Researcher: The target is the low copy number virion structural protein.

Target sequence: MSSGANFASYMVGGRLDPPFMPTKTQPYIVGNRIESRGIGRVESTMQVSHDCELLAVAVGASFYESSDYWNLYVGDKLVCQRIFTKDLPEGMYFTAVIPCPTGTEFRFEFFNEGGRNKDIWVNYQMLQ

Starting minibinder: SRRAIVARLERRAADYGRRLDALEEDEEVIAAKVQLGFGKLDIKPLERGLDTMEPKQFPIDVQLAEQYLDQTEEMLEKLEAERG

In silico complex, binder last:
């Protein structure tokens, strides 16, 4: 967490004011699996059904190609941009929680540039 | 103590890794290994934050890691039962 400054931390400019501190305490992880077949873009969307706070997004694959990358939008905001996959699961931990009122949409875009068929697991690590 | 908690999580992750490595690899075993990988990913910040992590944050991050490990254990037990 503390050493894992993420893409969102850079976009905020390094100083974080309230309400970026968590107000909820119950862990709530929601996972999605998508299939990526051949070169191209695939997308996964979900909406939270109640007020949540997003802590991190974790991404894993059944097969890794270093040219593949993904984006994450939270609502209208591009929070993770062109995050290339590696050879193991990895996460983007936000230094401040992202408040997600009921109905907030997570939109995950995966760009398969390597061309090999693979499954992608996307886990949204939240508090409720 | 925080160090004892992290050591316990690391021991669970290592145990599950050995048991998954003993199974013939297929799509279900790969899925379980991915879940274990998420658990290991969440344990790393805990170790780095033993002395510095905020008191409210540490138990939350422990619970997140535990959820991955619990889910991994459930998947592993099902696989072992089906293949035993």

Modeller: Every structure and binding outcome here is computed, not measured.

Researcher: If we make Gln63Tyr in the binder, do we lose affinity?

Modeller: Yes, predicted affinity falls. Gln63, on the binder's third helix, rests against the target's Pro27. With tyrosine there, the binder has no reliable placement on the target. The ring may be too bulky, but there are no trustworthy new contacts to confirm that.

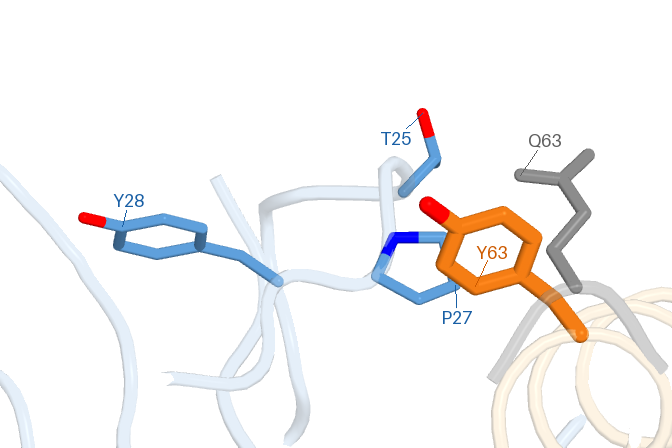
Gln63Tyr, with the old side chain in gray, the new one in orange, and target residues Thr25, Pro27 and Tyr28 in blue. Here and below, any dashes link polar atoms that lie close in one sampled model; the discussion ignores those that don't recur across predictions.

Researcher: Is the Leu64Ala mutant likely to gain or lose affinity?

Modeller: Likely to lose it. Leu64, also on helix 3, lies against the target's Pro27 and Ile29, and the alanine mutant's binding arrangement is uncertain. A methyl group is probably too short to cover that hydrophobic patch.

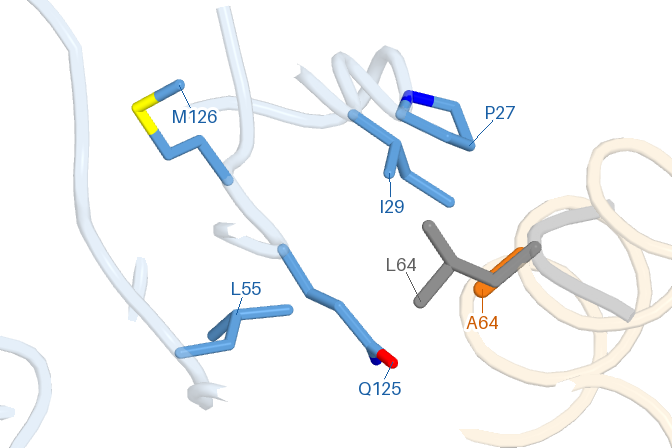
Leu64Ala beside target residues Pro27, Ile29 and Leu55.

Researcher: Which way does Gln67Arg shift affinity?

Modeller: Downward; affinity is expected to drop. Gln67 on helix 3 touches the target's Ile29. Arginine is longer and positively charged, but the mutant has no dependable docking, so the contacts leave the cause open.

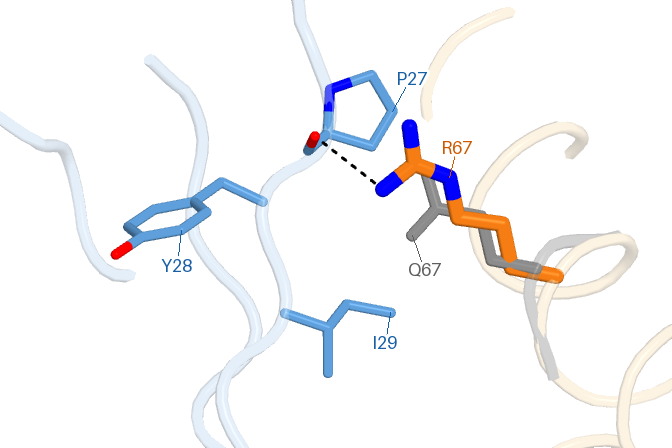
Gln67Arg near target residues Pro27, Tyr28 and Ile29.

Researcher: Does Phe38Tyr cost us affinity?

Modeller: Yes, modelled affinity falls. Phe38, on helix 2, nestles among the target's Ala58, Val59, Gly60, Pro89, Trp121 and Asn123. Tyrosine adds only a hydroxyl, yet the complex becomes uncertain. I infer that this largely nonpolar site lacks either room or a hydrogen-bond partner for it.

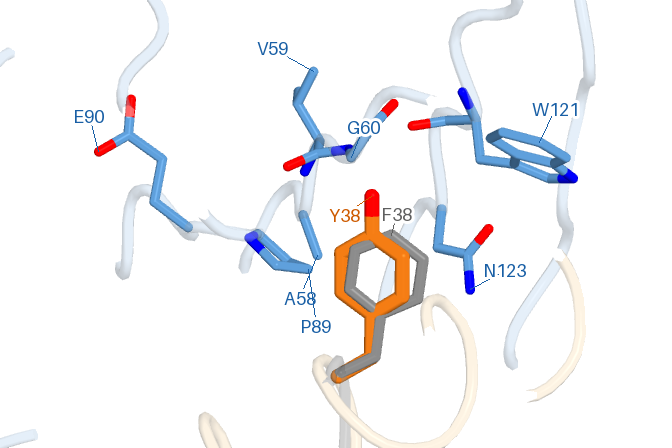
Phe38Tyr laid onto the earlier design's pose, among target residues Ala58, Gly60, Pro89 and Trp121.

Researcher: Assess whether Phe38Leu gains or loses affinity.

Modeller: It is predicted to lose affinity, and no clear binding mode emerges. Leucine is still hydrophobic, so that property alone seems insufficient. Spanning the surface between the target's Pro89 and Trp121 may take a broad, flat ring.

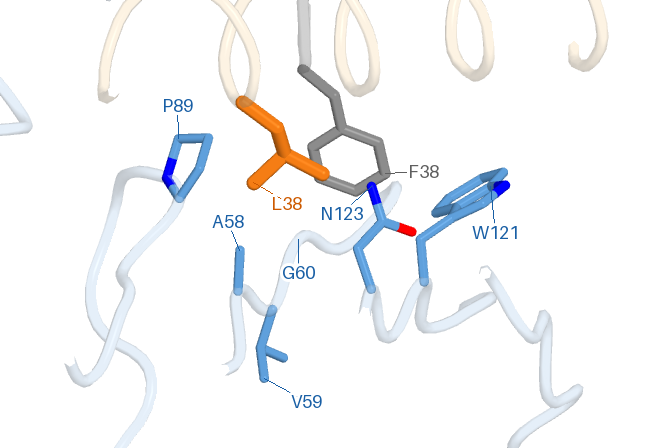
Phe38Leu with target residues Gly60, Pro89 and Trp121.

Researcher: Predict the direction in which Asp42Tyr shifts affinity.

Modeller: Downward, by the prediction. Asp42 on helix 2 hydrogen-bonds to the target's Tyr93 and Gln125, whereas the mutant cannot be placed with confidence. A large aromatic side chain probably cannot reproduce the bonds of a short carboxylate.

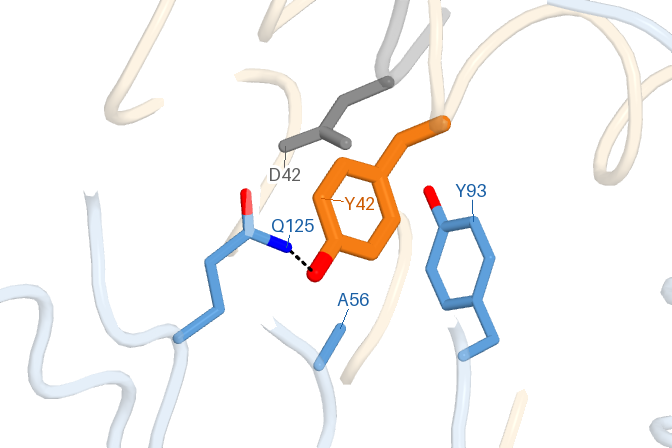
Asp42Tyr beside target residues Ala56, Tyr93 and Gln125.

Researcher: If we make Phe38Lys, do we lose affinity?

Modeller: Yes, computed affinity falls, and the binder's position becomes doubtful. Lysine gives up the ring that lies over the target's Ala58, Val59 and Gly60, and its charge would presumably be costly to bury there.

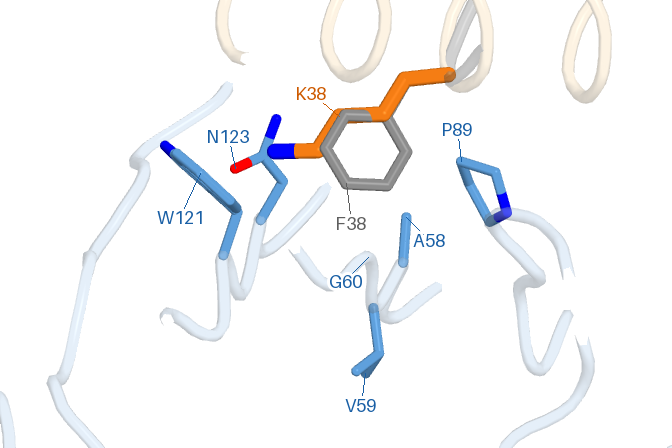
Phe38Lys superimposed on the earlier design's pose, with target residues Ala58, Val59, Gly60 and Trp121.

Researcher: Should we expect a gain or a loss from Ile60Lys?

Modeller: A loss of affinity is expected. Ile60 on helix 3 makes a hydrophobic contact with the target's Leu127. The mutant has no convincing fit, perhaps because a flexible, charged side chain is a poor partner for that leucine.

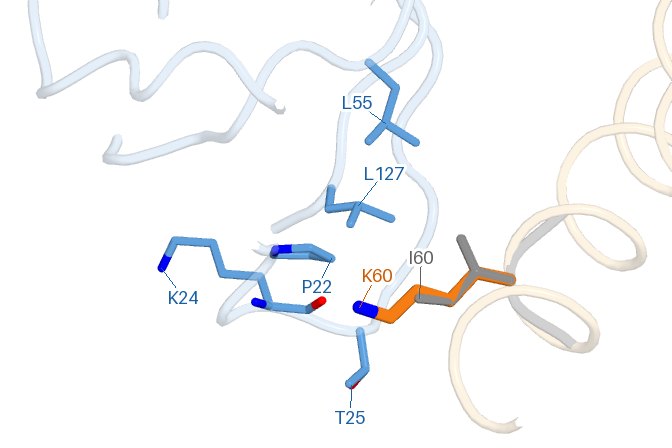
Ile60Lys laid onto the earlier design's pose, near target residues Lys24, Leu55 and Leu127.

Researcher: Where does Gln63Val move affinity?

Modeller: Downward; predicted affinity drops, with no trustworthy complex to inspect. Valine is short and branched near the backbone, so it may miss the target's Pro27, which glutamine reaches, or sit poorly in the helix. The starting sequence remains the working design.

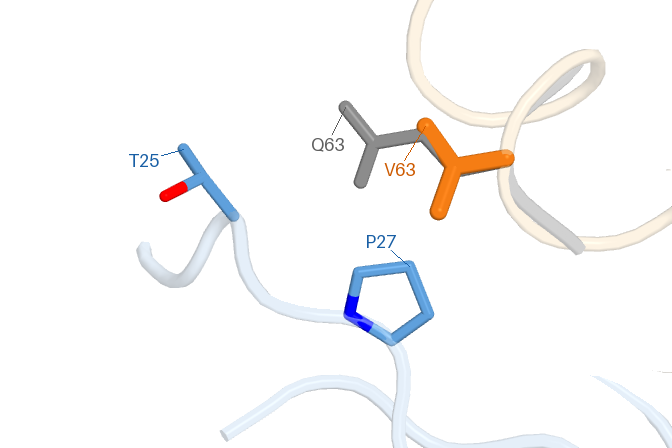
Gln63Val next to target residues Thr25 and Pro27.

Researcher: If we make Pro45Glu + Gln57Leu, do we lose affinity?

Modeller: No, we are predicted to gain it, and this becomes the working design. Neither original residue keeps steady contact with the target. Now Glu45 on helix 2 leans against the target's Tyr93, and Leu57 on helix 3 meets the target's loop residues Met21 and Pro22. The binder also shifts, bringing its Leu41 against target Pro89 and its Glu54 against target Met21.

Leucine plausibly suits that nonpolar loop, and removing proline may steady helix 2. Because the mutations come together, neither can take the credit alone.

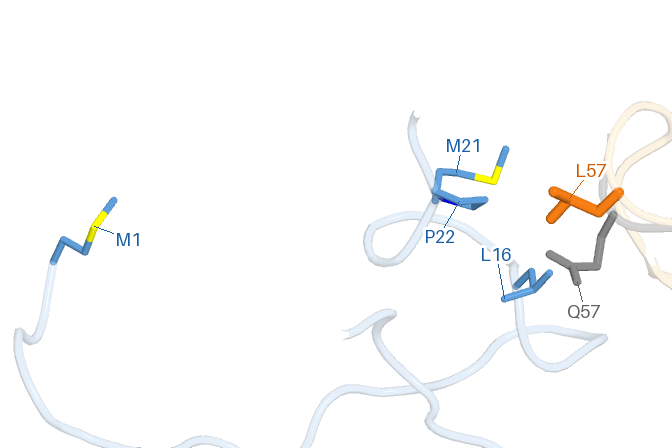
Gln57Leu with target residues Leu16, Met21 and Pro22.

Researcher: From there, is Asp42Tyr + Leu57Gln likely to gain or lose affinity?

Modeller: It is predicted to lose a great deal, with no reliable binding mode left. The mutant gives up both the carboxylate that bonds to the target's Tyr93 and Gln125 and the leucine that meets its Met21 and Pro22. Asp42Tyr alone harms the starting design, but each mutation's share here is unknown.

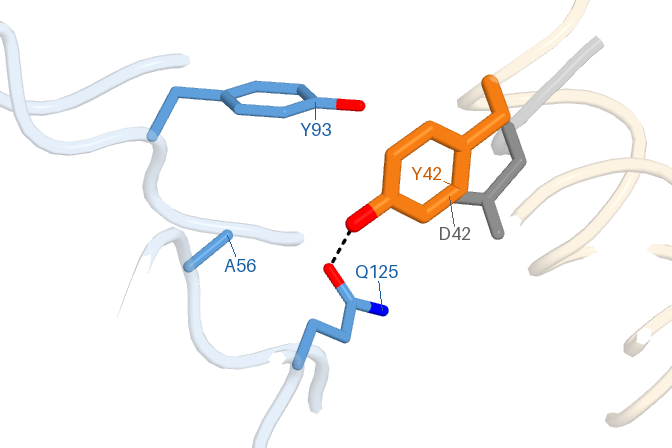
Asp42Tyr near target residues Ala56, Tyr93 and Gln125.

Researcher: Predict which way Tyr68His shifts affinity.

Modeller: Upward; modelled affinity rises, and His68 joins the working design. Tyr68 on helix 3 touches the target's Ile29 and Gln125 and hydrogen-bonds to its Asn123 and Gln125. Histidine keeps all of this except the hydrogen bond to Gln125. The smaller polar ring may fit more comfortably, though the contacts themselves do not explain the gain.

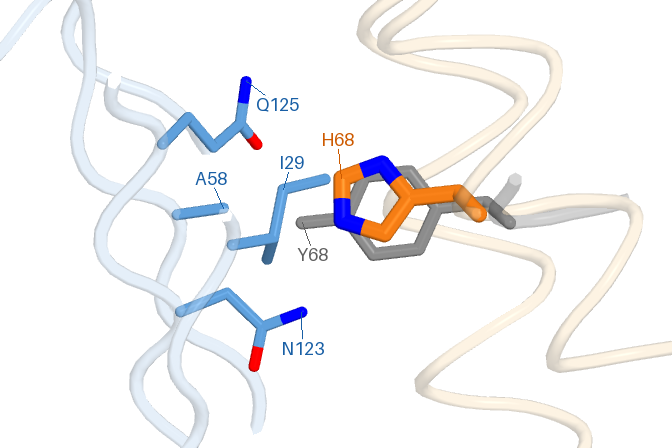
Tyr68His among target residues Ile29, Asn123 and Gln125.

Researcher: Do we lose affinity with Glu27Tyr + Phe38Asn?

Modeller: Yes, predicted affinity falls sharply, and the docking becomes unreliable. Glu27 on helix 2 sits near the target's Asp119, so replacing it could relieve repulsion between like charges. However, asparagine removes the ring lying against the target's Pro89 and Trp121. The earlier mutants make position 38 the likelier cause, although this pair does not isolate it.

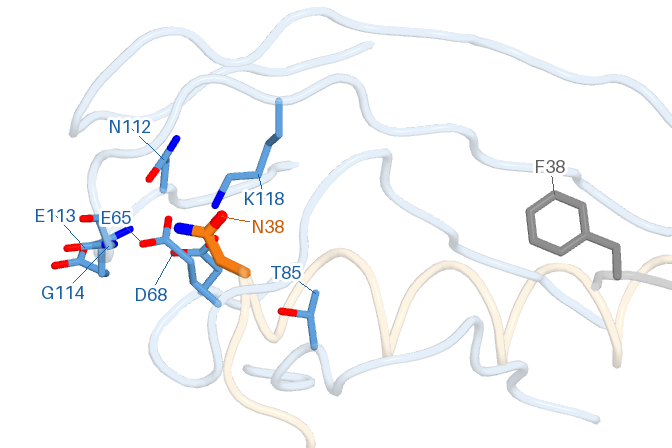
Phe38Asn laid onto the earlier design's pose, with target residues including Glu65, Asp68, Thr85 and Lys118.

Researcher: Assess Arg48Lys + His68Phe for a gain or loss of affinity.

Modeller: A large loss is predicted, without a credible placement for the binder. Arg48 on helix 2 has no lasting target contact, while His68 hydrogen-bonds to the target's Asn123. Tyrosine and histidine can both make that bond and phenylalanine cannot, which may explain the loss, though Arg48Lys could contribute.

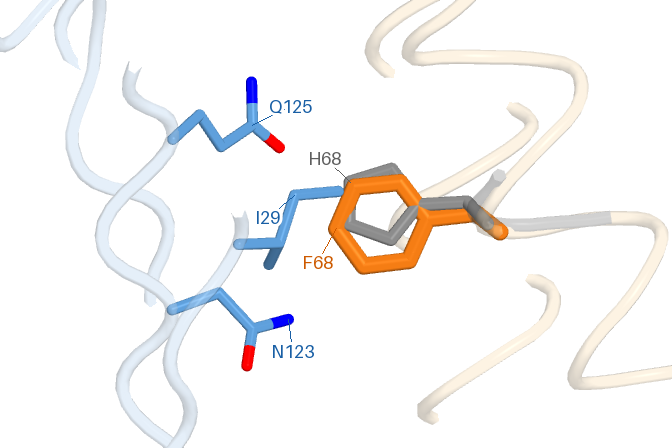
His68Phe beside target residues Ile29, Asn123 and Gln125.

Researcher: In which direction does Leu64Phe shift affinity?

Modeller: Upward; computed affinity rises greatly, and the working design takes Phe64. Like leucine, it touches the target's Pro27 and Ile29, but it also reaches Leu55, Gln125 and Met126. Together with the alanine result, this suggests a hollow that rewards fuller hydrophobic filling.

Elsewhere, the binder's Leu41 gains contact with target Tyr93, its Leu57 meets target Leu16, and its Glu45 forms a salt bridge with target Arg15.

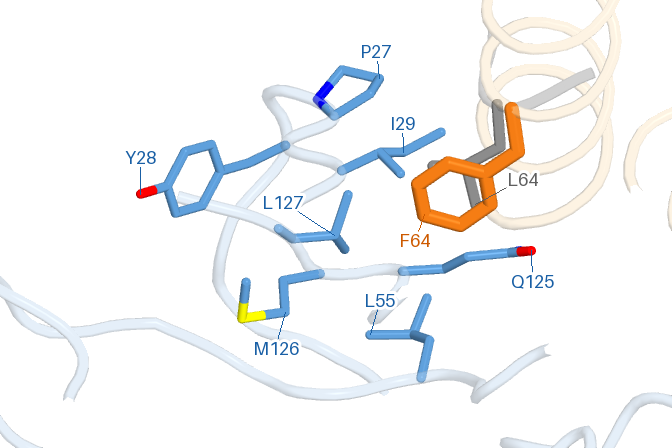
Leu64Phe among target residues Pro27, Ile29, Leu55, Gln125 and Met126.

Researcher: If we make Asp61Tyr, do we lose affinity?

Modeller: No, the prediction is a gain, so Tyr61 is carried forward. Asp61 on helix 3 forms a salt bridge with the target's Arg15, whereas tyrosine lies against the target's Tyr93. The binder's Glu45 also loses its bridge to Arg15, its Leu57 trades target Leu16 for Pro22, and its Glu54 is no longer near the like-charged target Asp17.

Aromatic contact and reduced repulsion may outweigh the lost bridges, since salt bridges often contribute little where water competes for the charges.

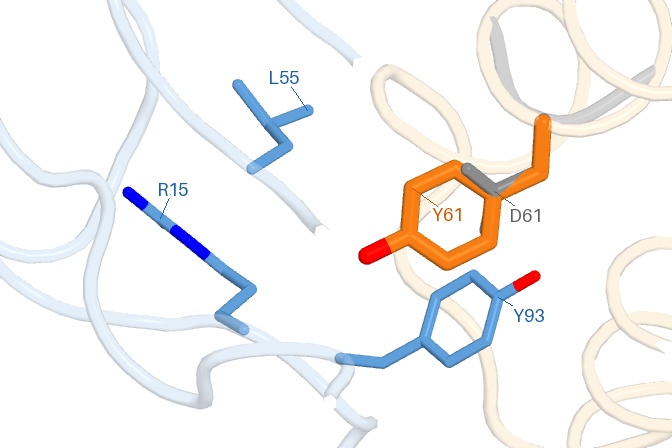
Asp61Tyr with target residues Arg15, Leu55 and Tyr93.

Researcher: Is Ile30Val likely to gain or lose affinity?

Modeller: Likely neither; predicted affinity roughly holds. At this helix 2 position, both side chains touch the target's Ser62 and Trp121, so isoleucine's extra carbon appears dispensable. The working design keeps Ile30.

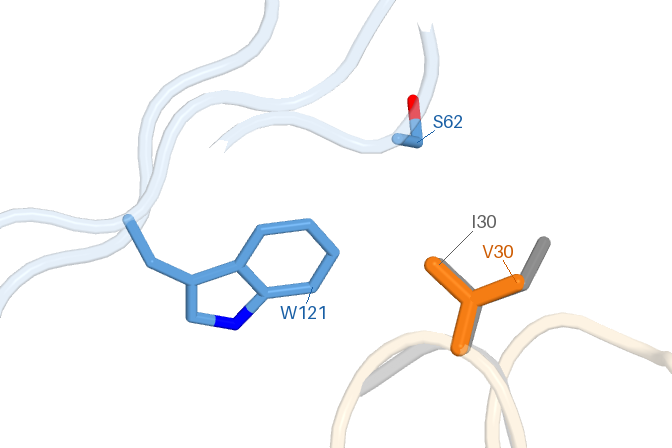
Ile30Val next to target residues Ser62 and Trp121.

Researcher: Predict the direction of the shift for Gln67Lys.

Modeller: Neither direction; modelled affinity is about unchanged, and Gln67 stays. Lysine keeps the contact with the target's Ile29 and adds one with Pro27, to no evident benefit. A positive charge thus seems tolerable here. Arginine's earlier loss could reflect its shape or the different design it sits in.

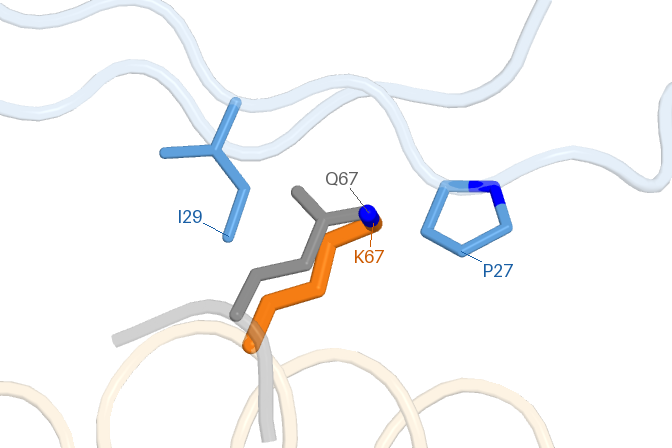
Gln67Lys beside target residues Pro27 and Ile29.

Researcher: If we make Phe38Asn by itself, do we lose affinity?

Modeller: Yes, predicted affinity falls steeply, so Phe38 stays. Asparagine still touches the target's Ala58 but loses Val59, Gly60, Pro89, Trp121 and Asn123. A new hydrogen bond from the binder's Gln35 to target Asn123 does not compensate. The small polar side chain probably leaves the ring's site largely empty.

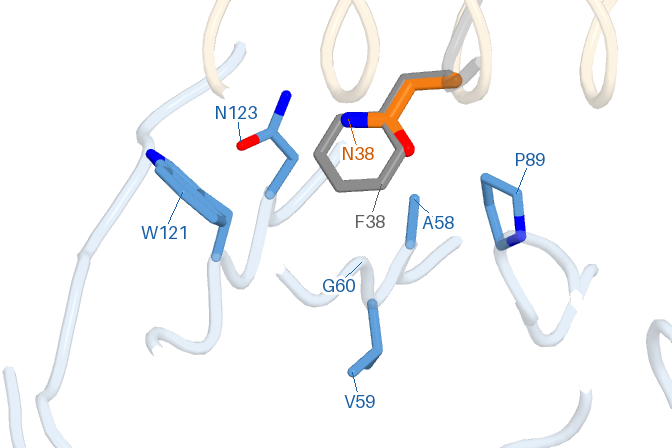
Phe38Asn among target residues Ala58, Gly60, Pro89, Trp121 and Asn123.

Researcher: Which design comes out best overall?

Modeller: The one carrying Pro45Glu + Gln57Leu + Asp61Tyr + Leu64Phe + Tyr68His. It is predicted to bind far better than the start, and its interface is modelled with confidence.

Its sequence: SRRAIVARLERRAADYGRRLDALEEDEEVIAAKVQLGFGKLDIKELERGLDTMEPKLFPIYVQFAEQHLDQTEEMLEKLEAERG

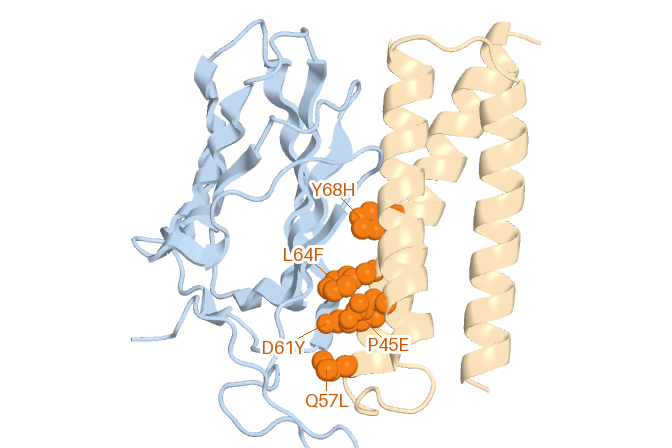
The whole final complex, with the target in pale blue, the binder in pale orange, and side chains that differ from the start as orange spheres.

Researcher: What does this target want from a binder?

Modeller: The predictions favor two helices laid against the target's strands, each anchored by a phenylalanine. On helix 2, Phe38 covers the target's Ala58 to Gly60, between Pro89 and Trp121. On helix 3, Phe64 reaches from the target's Pro27 and Ile29 to its Leu55 and Met126.

Alongside these anchors, they favor compact polar partners: binder Asp42 for target Tyr93 and Gln125, and binder His68 for target Asn123. Further out, they favor nonpolar contact, with isoleucine or valine at binder position 30 beside target Trp121, Ile60 against target Leu127, and the ring of Tyr61 against target Tyr93. The binder's Glu45 and Leu57 are favored as a pair.

They argue against replacing the binder's Phe38, even with tyrosine or leucine, and against shrinking position 64. Also disfavored are tyrosine at 42, lysine at 60, tyrosine or valine at 63, arginine at 67 and, less certainly, a ring at 68 that cannot hydrogen-bond. Salt bridges to the target's Arg15 appear expendable, while well-fitted aromatic anchors matter most for predicted affinity.